# Reshaping a minibinder against TonB

The binder covered a surface of Alishewanella TonB made of a helix with aromatic and charged side chains, an exposed β-strand edge and a glycine-rich loop. Structures and binding effects described here were all computed, not measured.

Target sequence: MEEARAGGEGCATIEYVVTPDYQLHDVVALDASNRFFAREAKAAILKWQWQQLPAGLLTEPVKLQTRFEFCLETVEGRCDPEQLNARTQCRGDDMLPAVGYRVLVRS

Starting minibinder, 86 residues: MSEIFEEFLKEIYKYYDLIKRELKKGDKSKTSKTYKLPSGFYLTIKADGKDRAAVLEDPKRRGRVLIFGDDDDDDELIIFVIPYRQ

Computed backbone of the complex, before any changes:
């Protein structure tokens, strides 16, 4: 909870099943440091362009997992994939950075 | 992704007052409220008790931005760009 209110970093690992017709099933969060991170990671996976993939690529359902690393780019290079891959709070080898910024909206 | 991110930033700047107002509400119920903006973007306010976040999604499904307020600075937002795989 503290991370979300302070705009803190975190992670979420989502497990899902993709069928040969590119439908998603059993979408669940295996790990999450924050409920908003988990919810938005699930929503993003459901919105990926699955139907753009070649037909016939899958002959049976496949279970996948994707780890999202929510990282604030406060210093150049801080959110490089090598740095994020080394983090251990959330599981998974398929890591995607969700890079964040502090944005000044009124000057 | 910088051109797409700039479009997200422009939308955030345009609706800053709305976003900040919604993020500061003290409503303790779980709620979700979605605005269809004139630009075609969707702005969704999600609440979980006292915790609030906003989500901005473009009409072409090119990406999603998760937005938090900064409790220490009313002039700042914390945003995360959540990738859509192509």
């Amino acid at each position: 909870m503290e991370e979300a209110r302070a705009g803190g970093e975190g992670c979420a690992t989502i497990e899902y099943v993709v069928t040969p017709d590119y439908q998603l099933h059993d979408v669940v969060a295996l790990d999450a440091s924050n409920r908003f991170f988990a919810r938005e990671a699930k929503a993003a996976i459901l919105k990926w362009q699955w139907q753009q993939l070649p037909a016939g690529l899958l002959t049976e359902p496949v279970k996948l997992q994707t780890r999202f690393e929510f990282c604030l780019e406060t210093v150049e290079g801080r959110c490089d994939p090598e740095q994020l891959n080394a983090r251990t709070q959330c599981r998974g080898d398929d890591m995607l950075p969700a890079v964040g910024y502090r944005v000044l909206v009124r000057s | 992704m910088s051109e797409i991110f700039e479009e997200f930033l422009k939308e955030i700047y345009k609706y800053y007052d709305l976003i900040k107002r919604e993020l500061k509400k003290g409503d303790k119920s779980k709620t979700s409220k979605t605005y269809k903006l004139p630009s075609g973007f969707y702005l969704t306010i999600k609440a979980d008790g006292k915790d609030r976040a906003a989500v901005l999604e473009d009409p072409k499904r090119r990406g999603r931005v998760l937005i938090f307020g900064d409790d220490d600075d009313d002039d700042e937002l914390i945003i995360f760009v959540i990738p859509y795989r192509q």

Each candidate was built on the current lead, the best design up to that point. Mutations are always in the binder, and TonB residues are marked as the target's.

## 1. Asp51Glu + Glu57Asp + Arg64Gln + Arg85Ala

Asp51 lay against target Phe36, while Glu57, Arg64 and Arg85 formed salt bridges with target Lys47, Glu40 and Asp94, respectively. The candidate was predicted to bind less strongly than the starting design. Both acidic replacements kept their contacts, but Gln64 and Ala85 gave up the arginines' salt bridges, the likely cost.

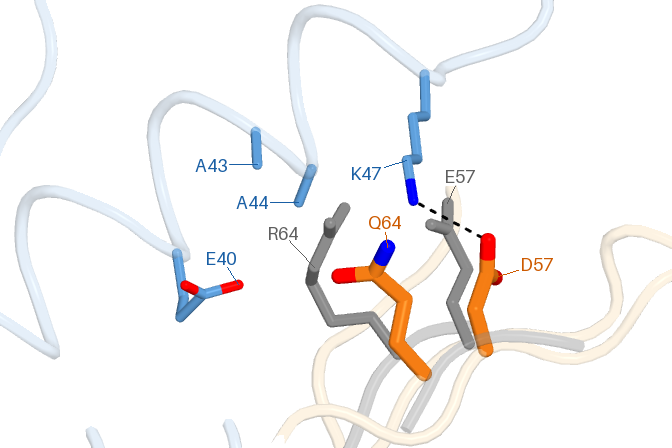
Arg64Gln and Glu57Asp near target Glu40 and Lys47, with old side chains gray, new ones orange and target residues blue. Only one of the repeated predictions is pictured each time, with dashes for its possible hydrogen bonds; only those that persist from model to model count as bonds in the text.

## 2. Lys46Tyr + Ile79Val + Phe80Tyr

Lys46 paired with target Glu40. On the binder's fifth strand, Ile79 touched target Val103, and Phe80 sat among target Phe37, Phe70, Cys71, Leu72 and Gly100. The modelled grip tightened, making this the current lead.

Tyr46 traded the salt bridge for packing against target Phe36 and Arg39, and Val79 preserved the old contacts. Tyr80 stayed in the pocket and added hydrogen bonds to the backbone of target Gly7 and Gly8, something phenylalanine's ring lacks the hydroxyl to do. Either tyrosine could have helped.

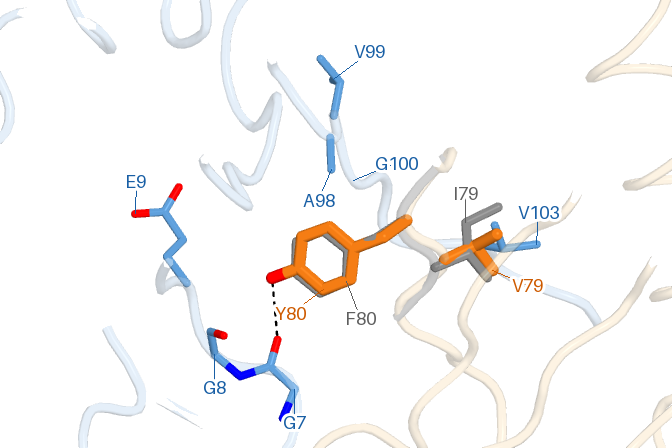
Phe80Tyr and Ile79Val with target Gly7, Gly8, Gly100 and Val103.

## 3. Asp51Asn + Leu77Lys + Tyr80Trp + Arg85Lys

Asp51 now paired with target Arg35, Leu77 bonded to target Val103 through its backbone, Tyr80 occupied the pocket, and Arg85 rested on target Trp48 and Leu96. These mutations strongly disfavored predicted binding. Trp80 still packed but lost the glycine hydrogen bonds, Asn51 lost the salt bridge, and Lys85 left target Leu96. The losses probably added up.

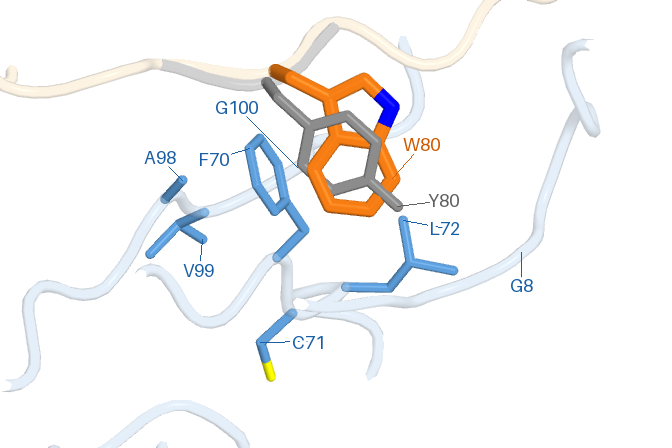
Tyr80Trp among target Gly8, Phe70, Cys71 and Leu72.

## 4. Glu57Ala + Asp71Arg + Ile82Leu

Glu57 paired with target Lys47, Asp71 grazed target Arg5, and Ile82 touched target Glu40. The computed verdict was essentially no change, so the current lead stayed. Leu82 added contacts with target Ala44 and Phe70, perhaps offsetting the lost salt bridge and the repulsion between Arg71 and target Arg5.

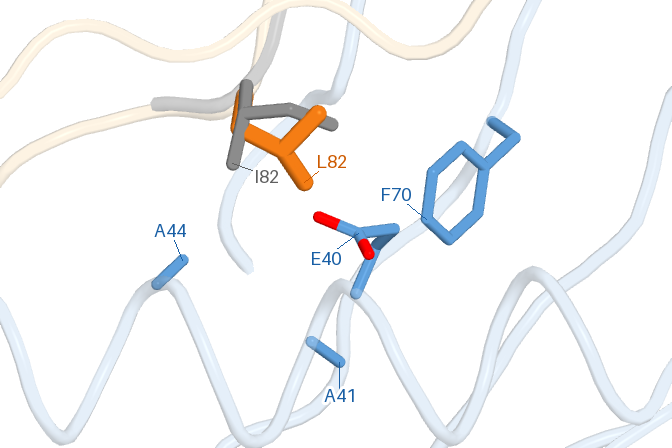
Ile82Leu beside target Glu40, Ala44 and Phe70.

## 5. Tyr80Arg + Tyr84Phe

Tyr80 linked the pocket to the glycine loop, whereas Tyr84 only brushed target Trp48 and Gln49. The pair seemed to diminish predicted affinity sharply. Phe84 remained marginal. Arg80 kept a hydrogen bond to target Gly8 but lost target Gly7, Cys71 and Leu72, and its charge probably suited the hydrophobic pocket poorly.

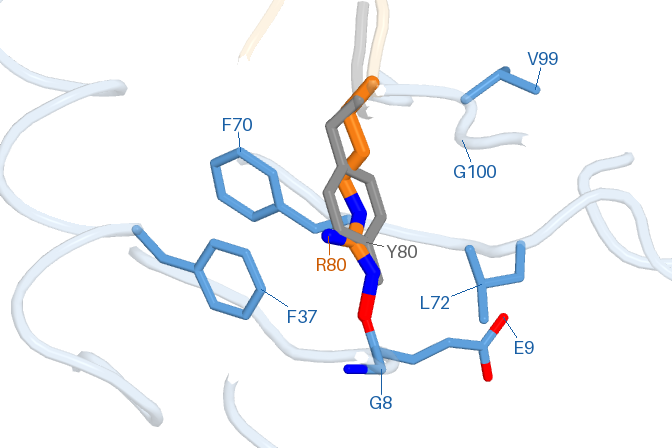
Tyr80Arg with target Gly8, Phe37, Phe70 and Leu72.

## 6. Asp51Arg + Leu77Tyr + Tyr80Ser + Arg85Val

Asp51 and Arg85 held salt bridges, Leu77 paired with the target's strand, and Tyr80 filled the pocket. The candidate was predicted to bind far less strongly than the current lead. It could not be placed reliably on the target, so its contacts are unknown. An emptied pocket and a positive charge near target Arg35 are plausible causes.

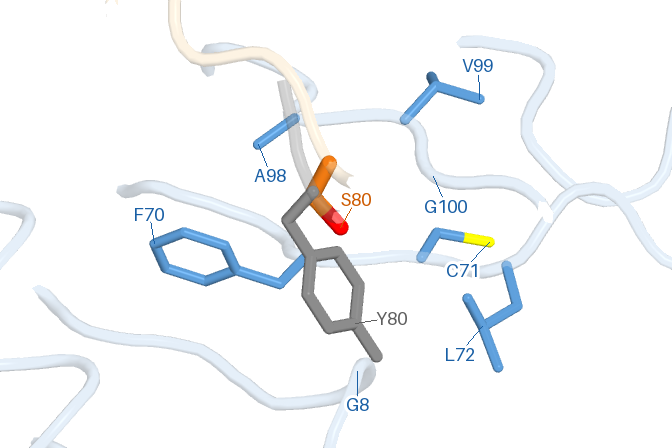
Tyr80Ser with target Gly8, Phe70 and Leu72.

## 7. Tyr16Phe + Ala53Glu + Glu76Asp

Tyr16 touched target Val105, Ala53 lay against target Phe36, and Glu76 paired with target Arg102. The modelled grip loosened. Phe16 kept its packing, but Glu53 brought negative charge near target Glu40, and the shorter Asp76 lost the salt bridge while gaining a hydrogen bond to target Val105. The altered charge pairing may explain the decline.

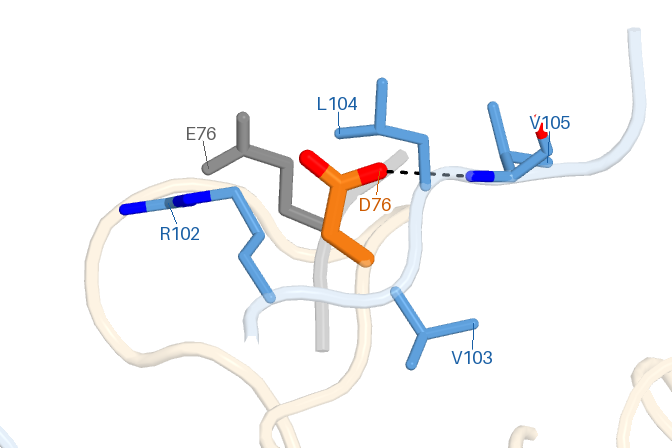
Glu76Asp beside target Arg102, Leu104 and Val105.

## 8. Asp70Glu + Leu77Met + Val79Ser

Asp70 paired with target Arg102. Leu77 and Val79 made backbone bonds to the target's strand, with Val79 also touching target Val103. The combination disfavored predicted binding. The salt bridge and backbone bonds survived, but Ser79 no longer packed against target Val103, suggesting that this position benefits from a nonpolar side chain.

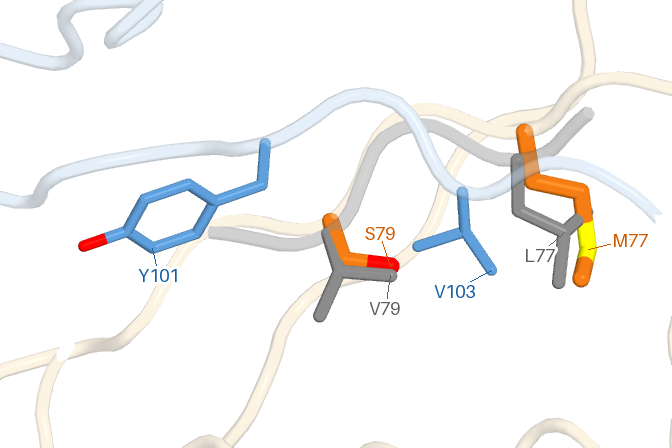
Val79Ser and Leu77Met opposite target Tyr101 and Val103.

## 9. Tyr46Val + Ile67Phe + Phe68Ile + Pro83Val

Tyr46 covered target Phe36 and Arg39, and Ile67 had no lasting contact. Phe68 spanned target Ala6, Gly7, Phe36 and Phe37, while Pro83 nestled against target Leu96 through Ala98. The computed verdict was severe impairment. Val46 and Ile68 both lost target Phe36, Ile68 also left the glycine loop, and neither Phe67 nor Val83 engaged TonB. So much lost packing was probably responsible.

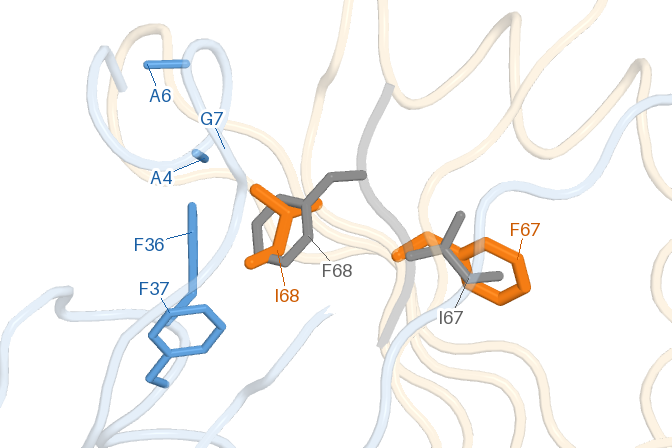
Phe68Ile and Ile67Phe with target Ala6, Gly7, Phe36 and Phe37.

## 10. Tyr13Trp + Asp51Thr + Pro83Tyr + Tyr84His

Tyr13 touched target Val105, Asp51 paired with target Arg35, Pro83 packed around target Leu96, and Tyr84 made glancing contacts. The set seemed to diminish predicted affinity. Trp13 shifted to target Ser107, Thr51 lost the salt bridge, and Tyr83 merely grazed target Trp48. New packing by His84 on target Ala44, Lys47 and Trp48 apparently could not compensate.

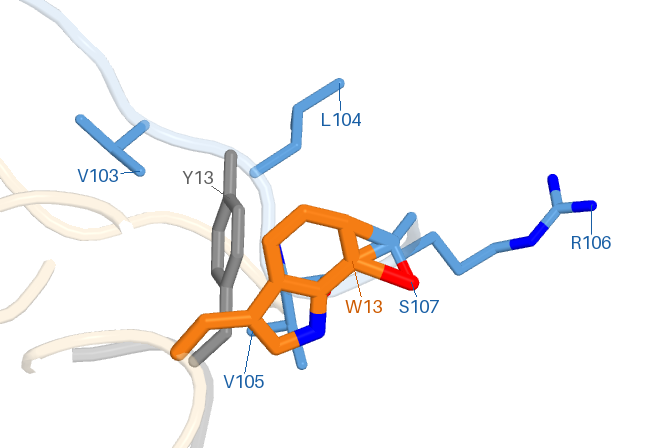
Tyr13Trp near target Val105 and Ser107.

## 11. Phe68Asn + Asp71Arg

Phe68 bridged the target's helix and glycine loop, and Asp71 skimmed target Arg5. The candidate was predicted to bind less strongly than the current lead. Arg71 stayed peripheral, while small, polar Asn68 lost all the ring's contacts. Since Asp71Arg had been tolerated in candidate 4, Phe68Asn was the likelier cause.

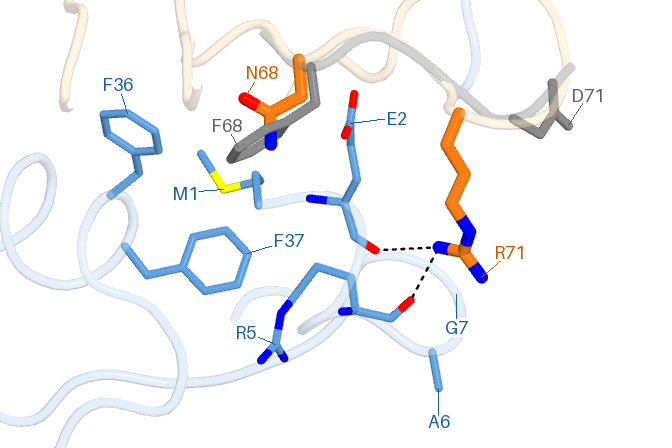
Phe68Asn and Asp71Arg with target Arg5, Ala6, Phe36 and Phe37.

## 12. Lys10Glu + Tyr16Ser + Asp48Glu + Arg61Leu

Lys10 and Arg61 had no stable target contacts, Tyr16 touched target Val105, and Asp48 paired with target Arg35. The modelled grip tightened, and this became the current lead.

Glu48 reached both target Arg35 and Arg39, plausibly thanks to its extra methylene. Ser16 still touched target Val105, now joined by binder Lys20, while Glu10 and Leu61 stayed clear. The double salt bridge is an attractive explanation, though it was not tested alone.

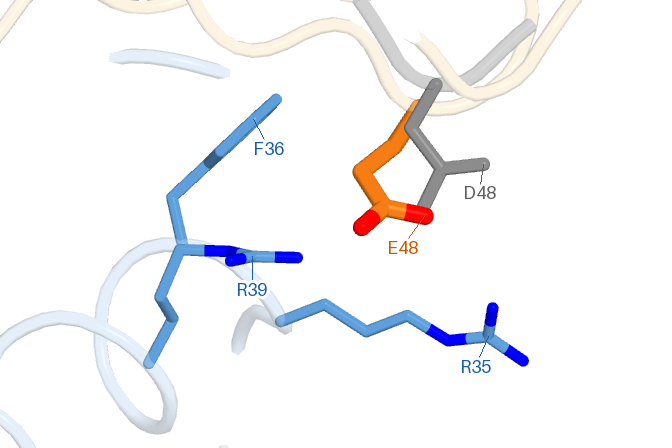
Asp48Glu beside target Arg35, Phe36 and Arg39.

## 13. Phe5Val + Ile78Gln + Tyr80Met

Phe5 rested on target Tyr101, Ile78 on target Gly7, and Tyr80 in the pocket. These mutations strongly disfavored predicted binding. Gln78 gained a hydrogen bond to target Gly8, but Val5 scarcely reached target Tyr101, and Met80 lost target Phe37 and both hydrogen bonds. Removing two aromatic rings probably outweighed the gain.

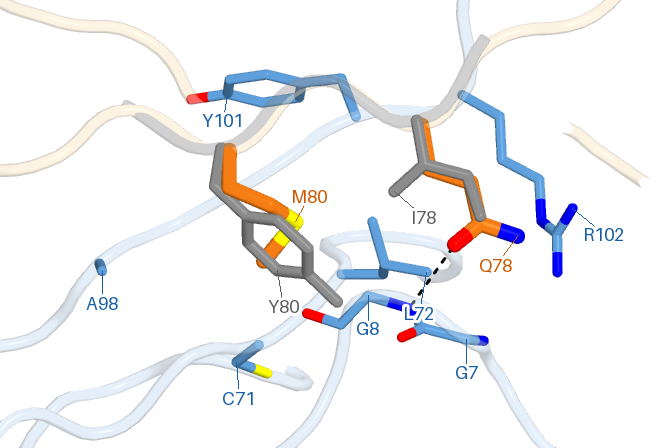
Tyr80Met and Ile78Gln with target Gly7, Gly8, Cys71 and Leu72.

## 14. Lys30Glu + Glu57Lys + Phe68Trp + Asp75Glu

Lys30 had no steady partner, Glu57 and Asp75 paired with target Lys47 and Arg106, and Phe68 lay between the target's helix and loop. The computed verdict was impairment. Glu30 only brushed target Arg35, both salt bridges disappeared, and Trp68 exchanged target Ala6 and Gly7 for Asn34. Binder Tyr80 also lost its bond to target Gly7, hinting that the larger ring disturbed the loop.

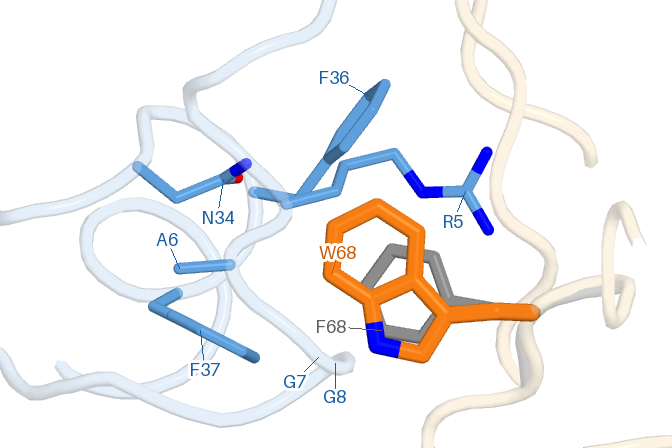
Phe68Trp with target Ala6, Gly7, Asn34, Phe36 and Phe37.

## 15. Tyr46Leu + Leu66Phe

Tyr46 covered target Phe36 and Arg39, and Leu66 touched target Phe37 and Glu40. The pair seemed to diminish predicted affinity. Both replacements kept those contacts, and Phe66 added target Phe36. However, binder Phe68 lost target Ala6 and Gly7, and Tyr80 lost its bond to that glycine, so Phe66 may have crowded its neighbors.

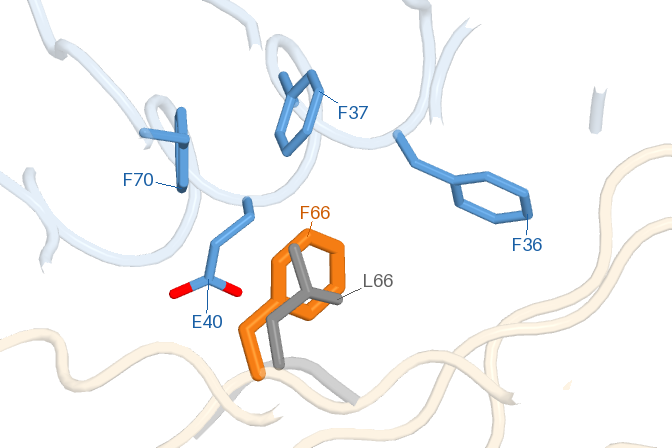
Leu66Phe beside target Phe36, Phe37 and Glu40.

## 16. Ser16Tyr + Tyr46Glu + Phe68Leu

Ser16 touched target Val105, while Tyr46 and Phe68 shared target Phe36. The candidate was predicted to bind less strongly than the current lead. Tyr16 kept its contact, and Glu46 gained a salt bridge to target Arg39 but approached the like-charged target Glu40. Leu68 retained only target Phe37, again suggesting that phenylalanine fitted best.

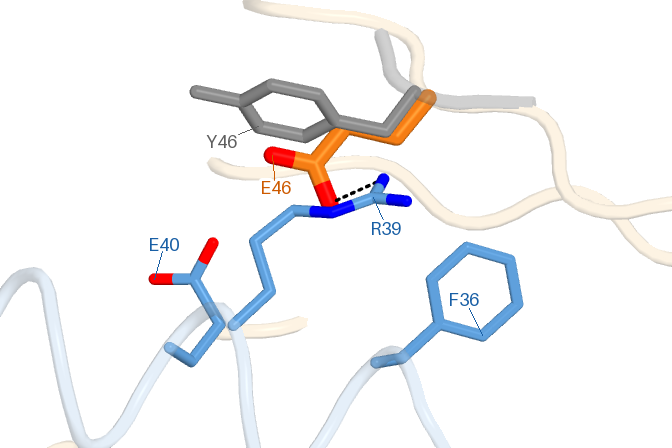
Tyr46Glu near target Phe36, Arg39 and Glu40.

## 17. Asp58His + Gly69Asn

Neither Asp58, in a loop, nor Gly69, on the fourth strand, had a lasting target contact. The modelled grip tightened, and the candidate became the current lead.

His58 stayed clear and Asn69 only grazed target Ala6, so their own contacts do not explain the gain. It may have been indirect: binder Arg62 gained a hydrogen bond to the backbone of target Lys47, and Arg64 moved away from that lysine's charge, although Glu57 and Glu76 lost salt bridges.

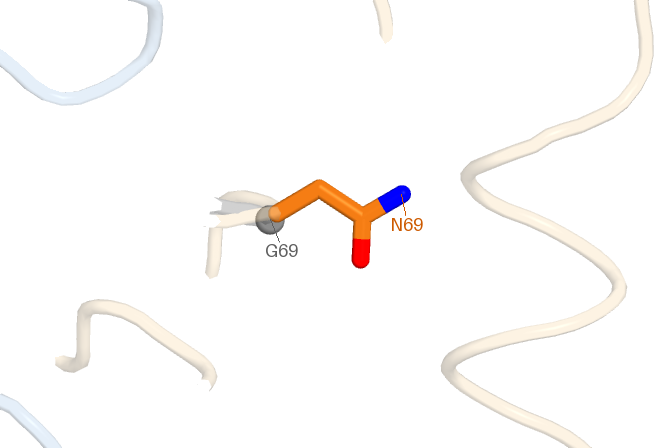
Gly69Asn, with no target residue near enough to be drawn.

## The resulting design

Candidate 17 was the best overall, carrying the mutations of candidates 2, 12 and 17. Its interface was modelled with confidence, and its predicted binding was far better than that of the starting design.

Final sequence: MSEIFEEFLEEIYKYSDLIKRELKKGDKSKTSKTYKLPSGFYLTIYAEGKDRAAVLEHPKLRGRVLIFNDDDDDDELIVYVIPYRQ

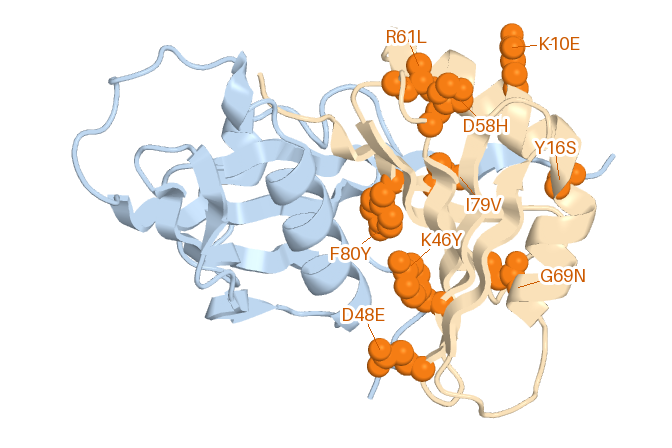
The final complex, with the target pale blue, the binder pale orange and side chains that differ from the start as orange spheres.

## What this target wants

The predictions favored a binder strand pairing with the target's edge through positions 75, 77, 79 and 81, with a nonpolar side chain at 79 and Phe5, Leu9 and Tyr13 packing alongside. They favored tyrosine at 80, filling the hydrophobic pocket while bonding to the glycine loop, and Phe68, Leu66 and Tyr46 against the target's helix. Around this core, they favored acids at 48, 70 and 75 facing target arginines, and arginines at 64 and 85 facing target acids.

Most mutations came in groups, so individual effects remain inferences. Still, the predictions argued against tryptophan, arginine, serine or methionine at 80, against replacing Phe68 or Pro83, and against adding bulk at 66 or negative charge near target Glu40.